Side-chain substitutions in a minibinder against a DapH/DapD/GlmU-related protein

The surface covered by the binder was a patch of short strands and adjoining loops on a DapH/DapD/GlmU-related protein from Bacteroidaceae. It combined small nonpolar side chains with a tyrosine, an arginine and several asparagines.

Target sequence: MIWHKRSSSAYIKYLRKKGIHIGEHCIIRAPRTARIDVSRPSLVTIGNNVDMNMNFQILTHDWASLVFRTKYNDFVNSSGHVTIGNNIYFGTNVVVLKGVTIGDNCVIGACSLVTKNIPANSVAAGVPCRGDMLNR

Starting sequence of the 87-residue minibinder: GFKKVMKELVNKKLTKKELVAIFVQEFLKFPREGEFDAFESDALGADVFAVLLEVASVENLDEKKRKKFFEKMLKVLEKHAELKKSQ

The two are predicted to dock like this:
């Protein structure tokens, strides 16, 4: 059923009904392409003024972390939560993994895989996504 | 709009992080108010990302560079406003 993905506002209402916190002034520009995990909605928080473009994904899956937890303890550095702050632009094809916190006022470049926290006021991109890819 | 923000802030001693925050906040208003589709948003976002990357990469952010970055961002927003209107 894709009725709840007919528009950005309909999809956001659906996500809120499932229990995901989503602040004001957010947009999911291509909701039919979006994959935001609603199986554990309390694990996902999205702040205000977040612009999410085509193929935006939040993955809260535990499969890889379960396989590695007993042997390596810290290979997957996630507790499951995804916390996205305020005033953020996500380009097309961005994937945010569990355990990630993204601070306020960030631009995340297209085709980025966000595996680690992104500090506030960052310009970040890549696989894996880095805010310091042109470090000075 | 952005011209007003620029007039108010261009002469202030803003840090790199403060410039990024201001530019991100002002940029995000733009495609929402202009009702940009996904392709238009991506095109704008790519140009905005390039300016922000220059800001993040500068070693010494002085008054001349701050003014240059404000001018670059304004030109990006004006370019995309004009492209949207021409449709």
């Amino acid at each position: 059923m894709i009725w709840h993905k007919r528009s950005s506002s309909a999809y956001i209402k659906y996500l809120r009904k499932k229990g995901i916190h989503i602040g004001e002034h957010c947009i999911i520009r291509a909701p039919r392409t979006a994959r935001i995990d609603v199986s554990r909605p309390s694990l996902v928080t999205i702040g205000n003024n977040v612009d999410m473009n085509m193929n935006f994904q939040i993955l809260t899956h535990d499969w890889a972390s379960l396989v590695f937890r007993t042997k390596y303890n810290d290979f997957v550095n996630s507790s499951g939560h995804v916390t996205i702050g305020n005033n953020i632009y996500f380009g097309t094809n961005v994937v945010v993994l569990k355990g990630v916190t993204i601070g306020d006022n960030c631009v995340i470049g297209a085709c980025s895989l966000v595996t680690k926290n992104i500090p506030a006021n960052s310009v970040a991109a890549g696989v894996p996504c880095r805010g310091d890819m042109l470090n000075r | 709009g952005f011209k007003k923000v620029m007039k108010e802030l261009v002469n202030k001693k803003l840090t790199k992080k403060e410039l990024v925050a201001i530019f991100v906040q002002e940029f995000l208003k733009f495609p929402r108010e202009g009702e940009f589709d996904a392709f238009e948003s991506d095109a704008l976002g790519a140009d905005v990302f390039a300016v922000l990357l220059e800001v993040a990469s500068v070693e010494n952010l002085d008054e001349k560079k701050r003014k240059k970055f404000f001018e670059k961002m304004l030109k990006v927003l004006e370019k995309h406003a004009e492209l949207k209107k021409s449709q």

The binder's second helix lay across target Asn121, Asn105, Val107, Tyr89 and Asn49. Its third helix met target Arg29, Met54 and Thr92 at one end and Val107 and Val123 farther along. All structures were computer models, and the effects on binding were predicted from them rather than measured. Each mutant was compared with the working design, the best sequence up to that point.

1. The predicted affinity conferred by L28Q and P31A trailed far behind that of the starting design. Binder Leu28 had rested against target Asn49, Asn87, Ile88 and Tyr89. Glutamine kept the tyrosine contact and hydrogen-bonded to the target backbone, while position 31 remained peripheral. The new bonds probably did not repay the cost of taking a polar amide out of water.

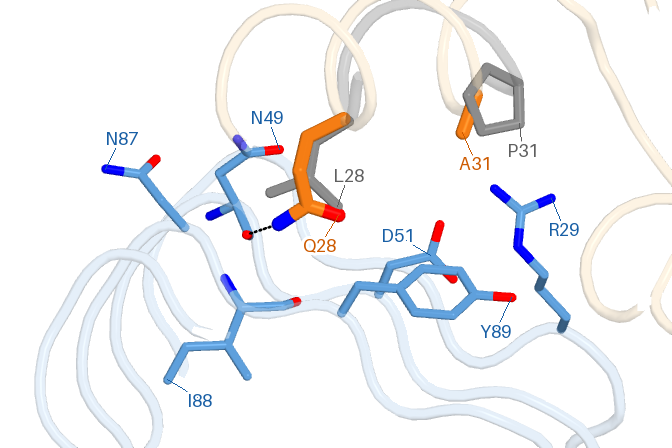
L28Q and P31A near target Arg29, Asn49, Ile88 and Tyr89, with old side chains in gray, new ones in orange and target residues in blue. Only one of the repeated predictions is pictured each time, with dashes for its possible hydrogen bonds; the text counts only contacts that most of the models share.

2. For V24F with P31T, predicted binding was much lower. Binder Val24 had fitted against target Asn105, Cys106 and Val107, whereas phenylalanine kept only Val107 and reached toward Asn87, Ile88 and Tyr89. Binder Thr31 hydrogen-bonded to target Arg29, but binder Arg32 now lay near that same positive charge. Crowding, repulsion or both may have been responsible.

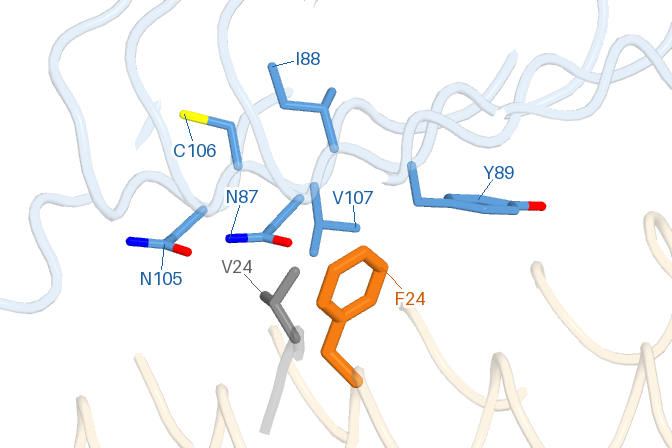
V24F beside target Asn87, Tyr89, Asn105 and Val107.

3. The binder with A21M and F49W was expected to bind far less avidly than the working design. Position 21 traded target Asn105 for Asn121. Tryptophan retained the phenylalanine's contacts with target Val107, Gly109, Val123 and Ala125 and added Met133. The binder shifted as a whole, however, suggesting that the added bulk did not fit the original arrangement.

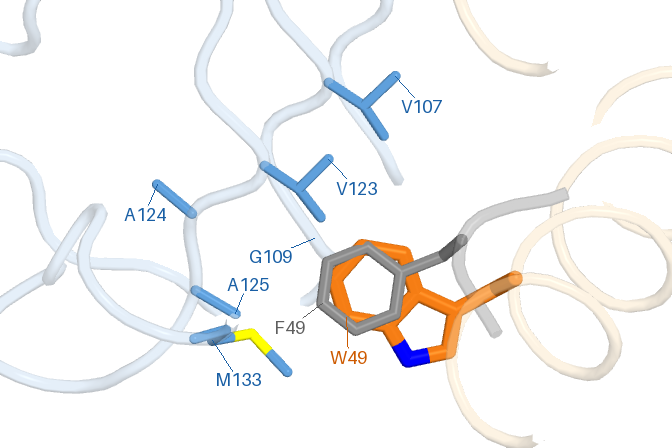
F49W with target Val107, Val123, Ala125 and Met133.

4. As a result of A38E and G45Y, computed affinity decreased sharply. Binder Ala38 had lain against target Met54, and binder Gly45 had grazed target Tyr89. The mutant could not be placed reliably on the target, so its contacts were unknown. Lack of room for the larger side chains was one possible cause.

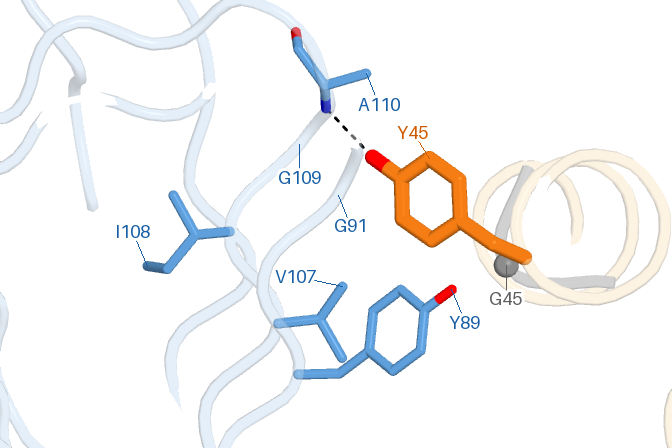
G45Y near target Tyr89, Gly91, Val107 and Gly109.

5. The modelled affinity conferred by L52A and S57P fell far short of the working design's. Binder Leu52 had spanned target Val107 and Val123, but alanine reached only Val123. Position 57 had hardly engaged the target, yet proline, which lacks a backbone amide hydrogen, could have disturbed the third helix. Either change might have explained the loss.

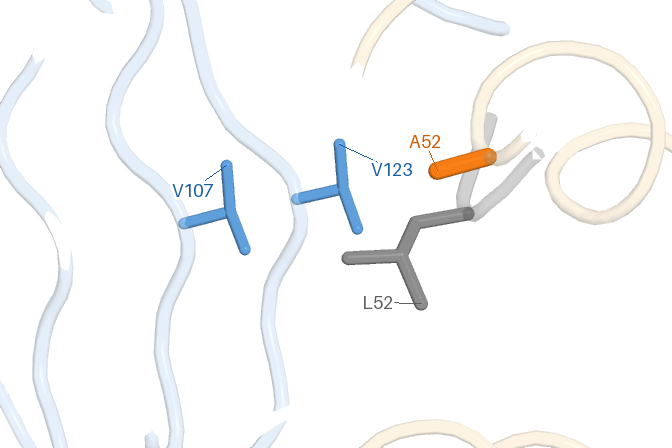
L52A opposite target Val107 and Val123.

6. For V20A with R32Q, predicted binding was considerably lower. Shortening binder Val20 exchanged its contacts with target Asn121 and Val123 for Leu134. Binder Arg32 had hydrogen-bonded to target Asn49 and the backbone of His25, which glutamine merely brushed. The second helix thus appeared to lose support at both ends.

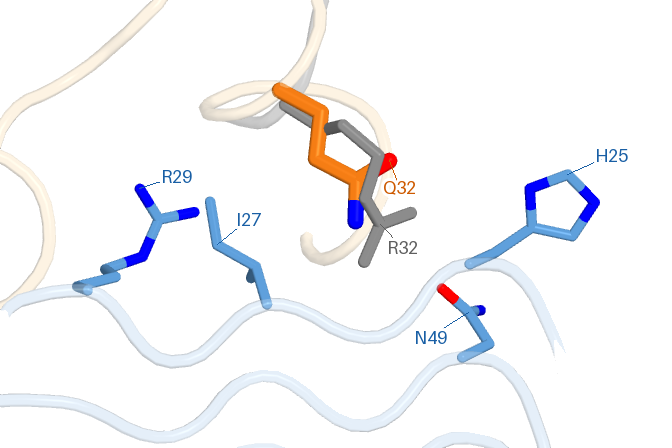
R32Q near target His25, Ile27, Arg29 and Asn49.

7. The binder with L28N and A38D was predicted to bind much less avidly than the working design. Binder Asp38 gained a salt bridge to target Arg29. Binder Asn28 hydrogen-bonded to target Asn49 and Asn87 but gave up the leucine's packing against Ile88 and Tyr89. As in the first mutant, new polar bonds seemed a poor replacement for a fitted hydrophobic side chain.

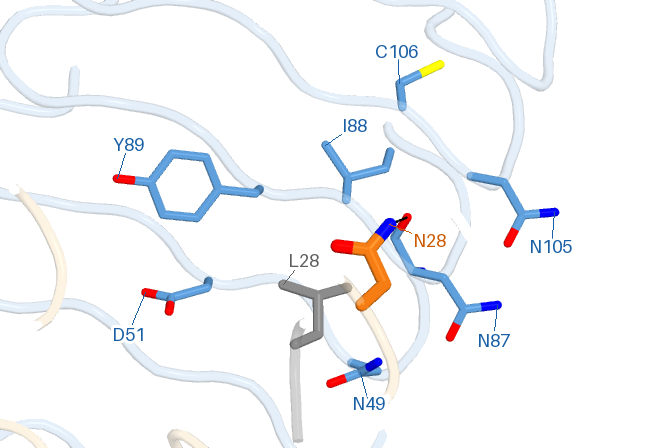
L28N among target Asn49, Asn87, Ile88 and Tyr89.

8. As a result of D42E and K65A, predicted affinity increased. Binder Asp42 had hydrogen-bonded to target Thr92. Glutamate, longer by a methylene group, kept that bond, reached the threonine's backbone and packed against the residue. Position 65, in the fourth helix, had no lasting target contact before or after, so the added reach was the likelier explanation, although it was not tested alone. Both substitutions entered the working design.

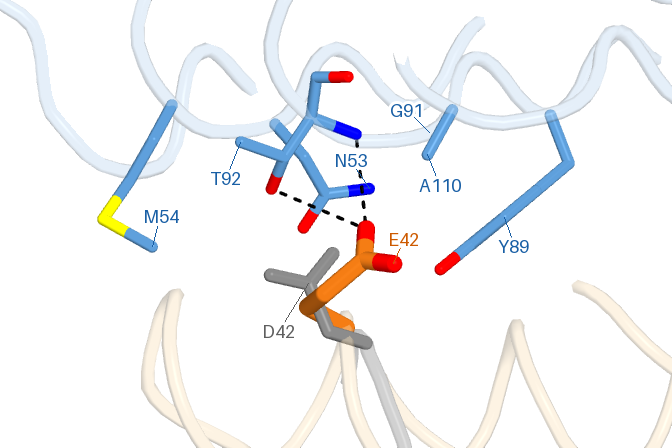
D42E beside target Asn53, Tyr89 and Thr92.

9. The computed affinity conferred by V20I and P31A exceeded that of the working design. Binder Val20 had touched target Val123 and Leu134, while the larger isoleucine lay against Asn121 and Val123. Binder Ala31 made a backbone hydrogen bond to target Arg29 that proline had not. Elsewhere, binder Glu42 gained a bond to target Tyr89, and the backbone of binder Ala38 one to target Asn53, suggesting better seating overall. Both substitutions were carried forward.

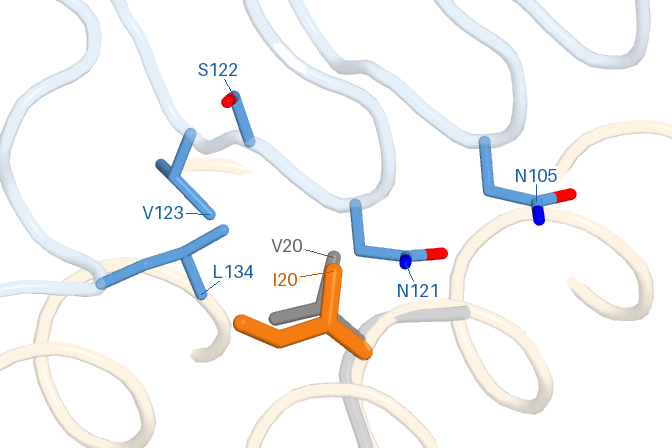
V20I with target Asn121, Val123 and Leu134.

10. For E42K with L52I, modelled binding was far lower. Lysine lost the glutamate's hydrogen bonds to target Tyr89 and Thr92, presumably because its charged amino group could not accept them. Isoleucine, branched closer to the backbone than leucine, kept target Val123 but lost Val107, just as alanine had.

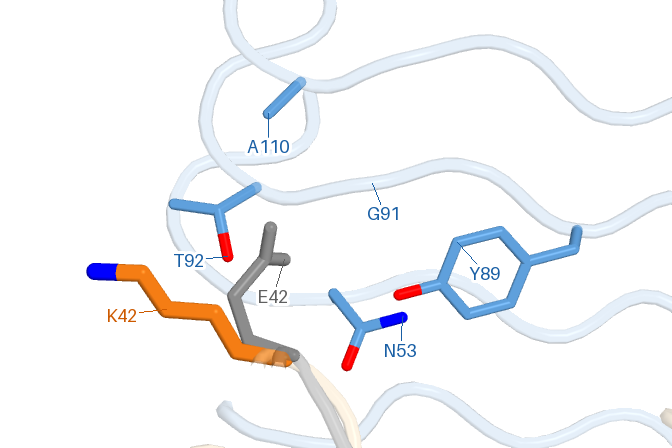
E42K near target Asn53, Tyr89 and Thr92.

11. The binder with V24M and A38N was expected to bind less avidly than the working design. Methionine added contacts with target Ile88 and Cys106, but the neighboring binder Gln25 lost its hydrogen bond to target Asn105. Position 38 stayed against target Met54 and lost its backbone bond to Asn53. The larger residues may have displaced more useful interactions than they supplied.

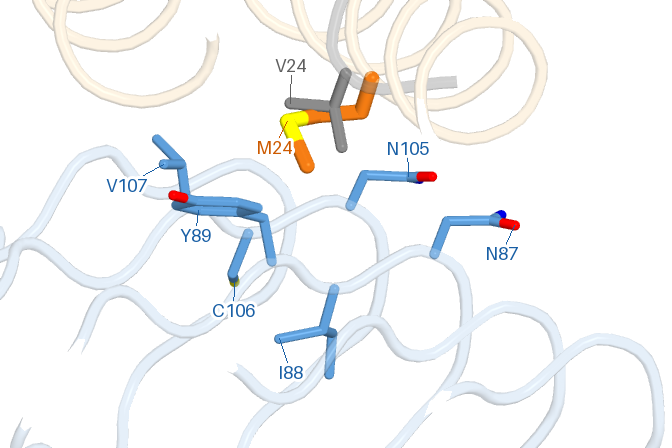
V24M beside target Ile88, Asn105, Cys106 and Val107.

12. As a result of R32D and F36Y, predicted affinity decreased. Aspartate kept neither the arginine's contact with target His25 nor its hydrogen bond to Asn49. The binder's loop residue 36 bonded to target Arg29 through its backbone with either ring in place, which pointed to the missing arginine as the more probable cause.

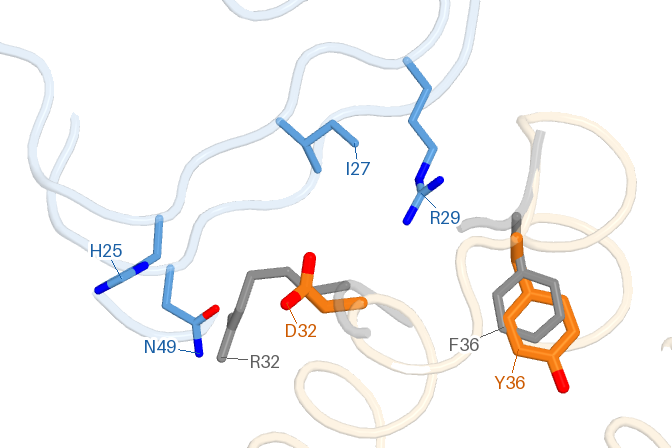
R32D and F36Y near target His25, Arg29 and Asn49.

13. The modelled affinity conferred by F27Y and A38S trailed that of the working design. Either ring at binder position 27 leaned on target Tyr89. Serine, however, lost the alanine's packing against target Met54 and its backbone bond to Asn53. A hydroxyl may have suited the site beside methionine less well than a plain methyl group.

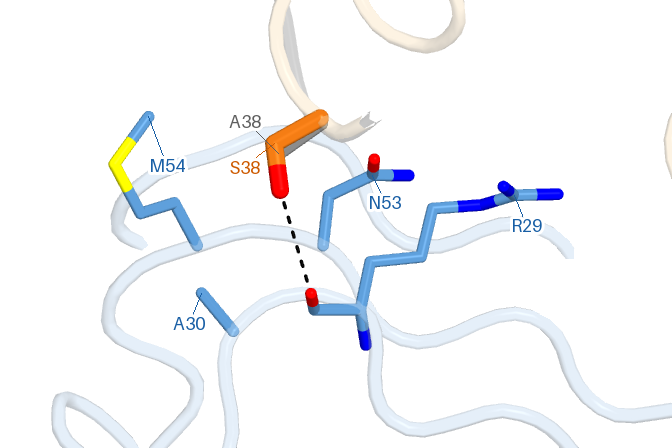
A38S with target Arg29, Ala30, Asn53 and Met54.

14. For F49M with A56Q, predicted binding was roughly steady. Methionine preserved the ring's contacts with target Val107, Gly109 and Val123, but not Ala124 or Ala125. Binder Gln56 still touched target Val123 and added hydrogen bonds to the backbone there and at Gly131. Gain and loss may have cancelled, and neither substitution was kept.

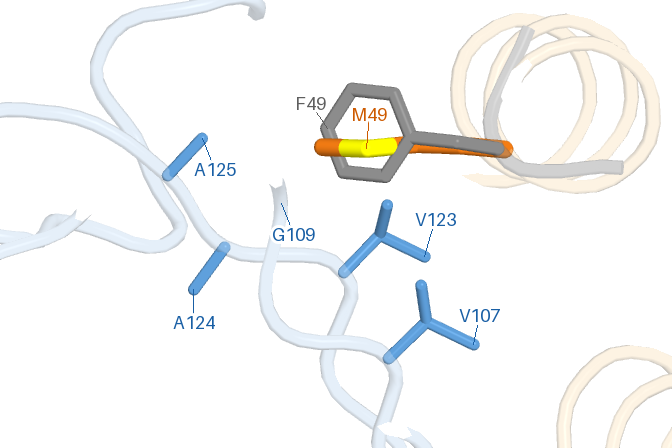
F49M over target Val107, Gly109, Val123 and Ala125.

15. The binder with L28E and E42R was predicted to bind far less avidly than the working design. No dependable model of the complex emerged, so the new contacts could not be read. The mutant put a charge where leucine had packed against target Ile88 and Tyr89, and it reversed the charge of the residue bonded to target Thr92. Both changes were plausibly costly.

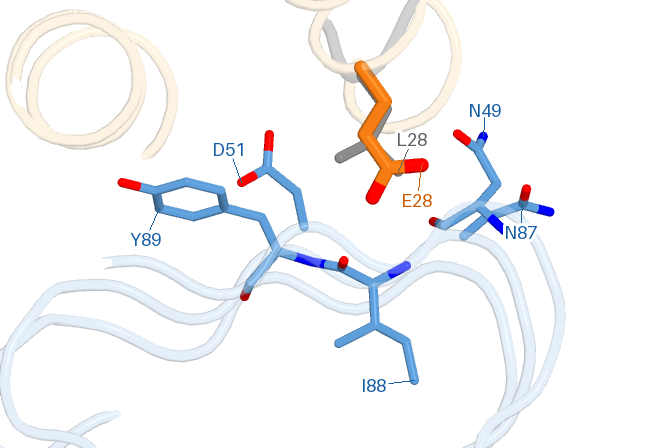
L28E laid onto the working design's pose, near target Asn49, Asp51, Ile88 and Tyr89.

16. With K16R and G45S, computed affinity held about level. Neither lysine nor arginine at binder position 16 engaged the target consistently. Serine packed against target Tyr89 and hydrogen-bonded to it, where glycine had only skimmed it. Binder Ala31 lost its bond to target Arg29, perhaps offsetting that gain. The working design stayed unchanged.

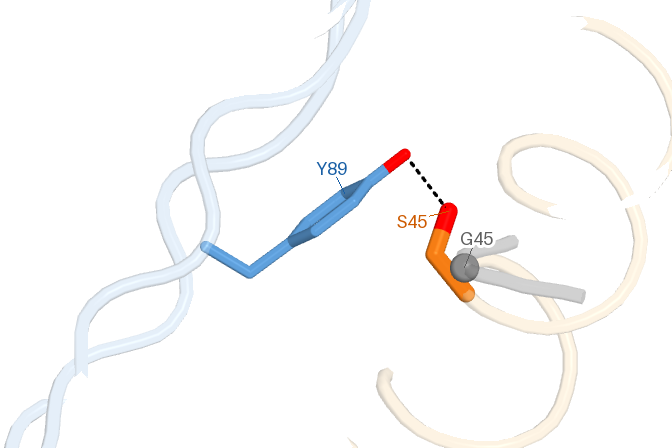
G45S beside target Tyr89.

17. The predicted affinity conferred by A21I and E42D fell below that of the working design. Isoleucine kept the alanine's contact with target Asn105 and added Asn121. Aspartate still bonded to target Thr92 but no longer reached its backbone or Tyr89. This supported the inference from the eighth mutant that the length of the acidic side chain mattered.

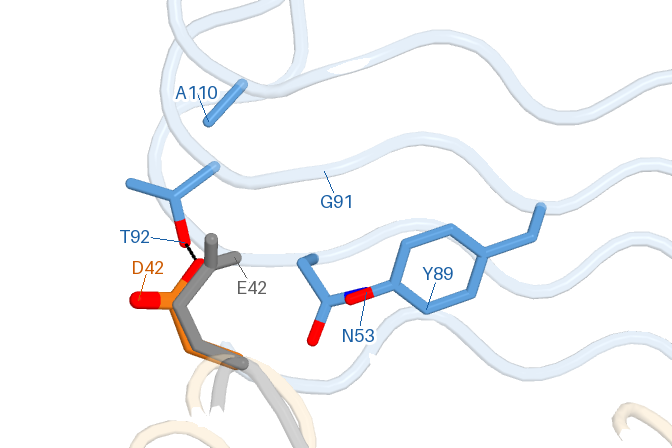
E42D near target Asn53, Tyr89 and Thr92.

18. For A38T with F49S, modelled binding was much lower. Binder Phe49 had covered target Val107, Gly109, Val123, Ala124 and Ala125, a nonpolar patch that the small, polar serine scarcely reached. Threonine met target Arg29 in place of the alanine's partners, Asn53 and Met54. Uncovering the patch was probably costly, though both substitutions may have contributed.

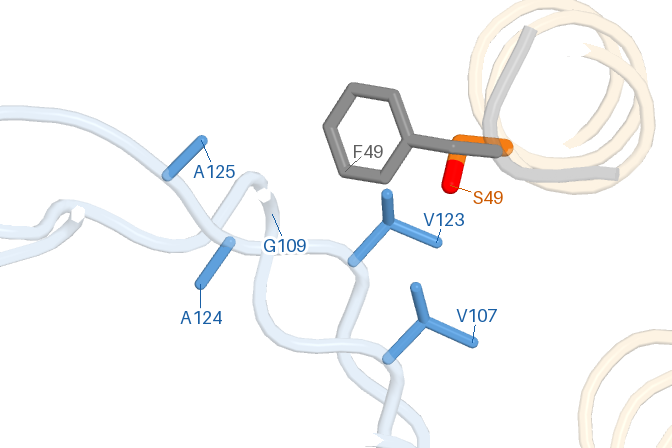
F49S opposite target Val107, Gly109, Val123 and Ala125.

19. The binder with L9E and L77F was expected to bind about as avidly as the working design. These positions, in its first and fourth helices, made no persistent contact with the target in either form, which probably explained the lack of effect. Neither substitution was retained.

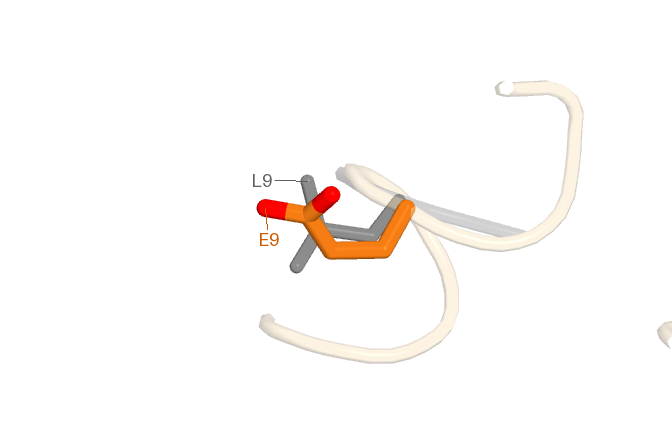
L9E in the binder, with no target residue close enough to be drawn.

The best design overall was the ninth mutant, which carried V20I, P31A, D42E and K65A. It was predicted to bind far better than the starting design, and its interface was modelled with confidence.

Final sequence: GFKKVMKELVNKKLTKKELIAIFVQEFLKFAREGEFDAFESEALGADVFAVLLEVASVENLDEKARKKFFEKMLKVLEKHAELKKSQ

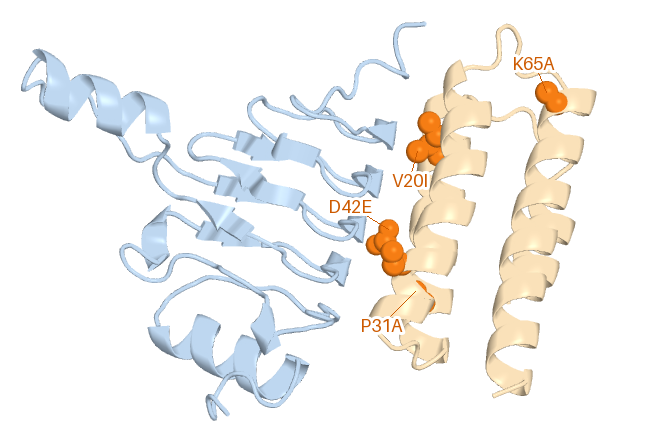
The final complex, with the target in pale blue, the binder in pale orange and the side chains changed by V20I, P31A, D42E and K65A as orange spheres.

Because substitutions came in pairs, the preferences of single positions remained inferences. The predictions favored a closely fitted hydrophobic face on the binder: Ile20 against target Val123, Val24 against Val107, Leu28 against Ile88 and Tyr89, and Leu52 across both valines. Binder position 49 appeared to need a sizeable nonpolar side chain, either phenylalanine or, alongside Gln56, methionine.

Around that face, the predictions favored binder Glu42 reaching target Tyr89 and Thr92, and binder Arg32 reaching target His25 and Asn49. Alanine suited binder positions 31 and 38, where the backbone bonded to target Arg29 and Asn53, respectively. The changes to avoid in the binder were those seen in mutants with weaker predicted binding: polar residues at 28, extra bulk at 21, 24 or 38, shorter side chains at 20, 32 or 52, a short or positive residue at 42, tyrosine at 45, serine or tryptophan at 49, and proline at 57.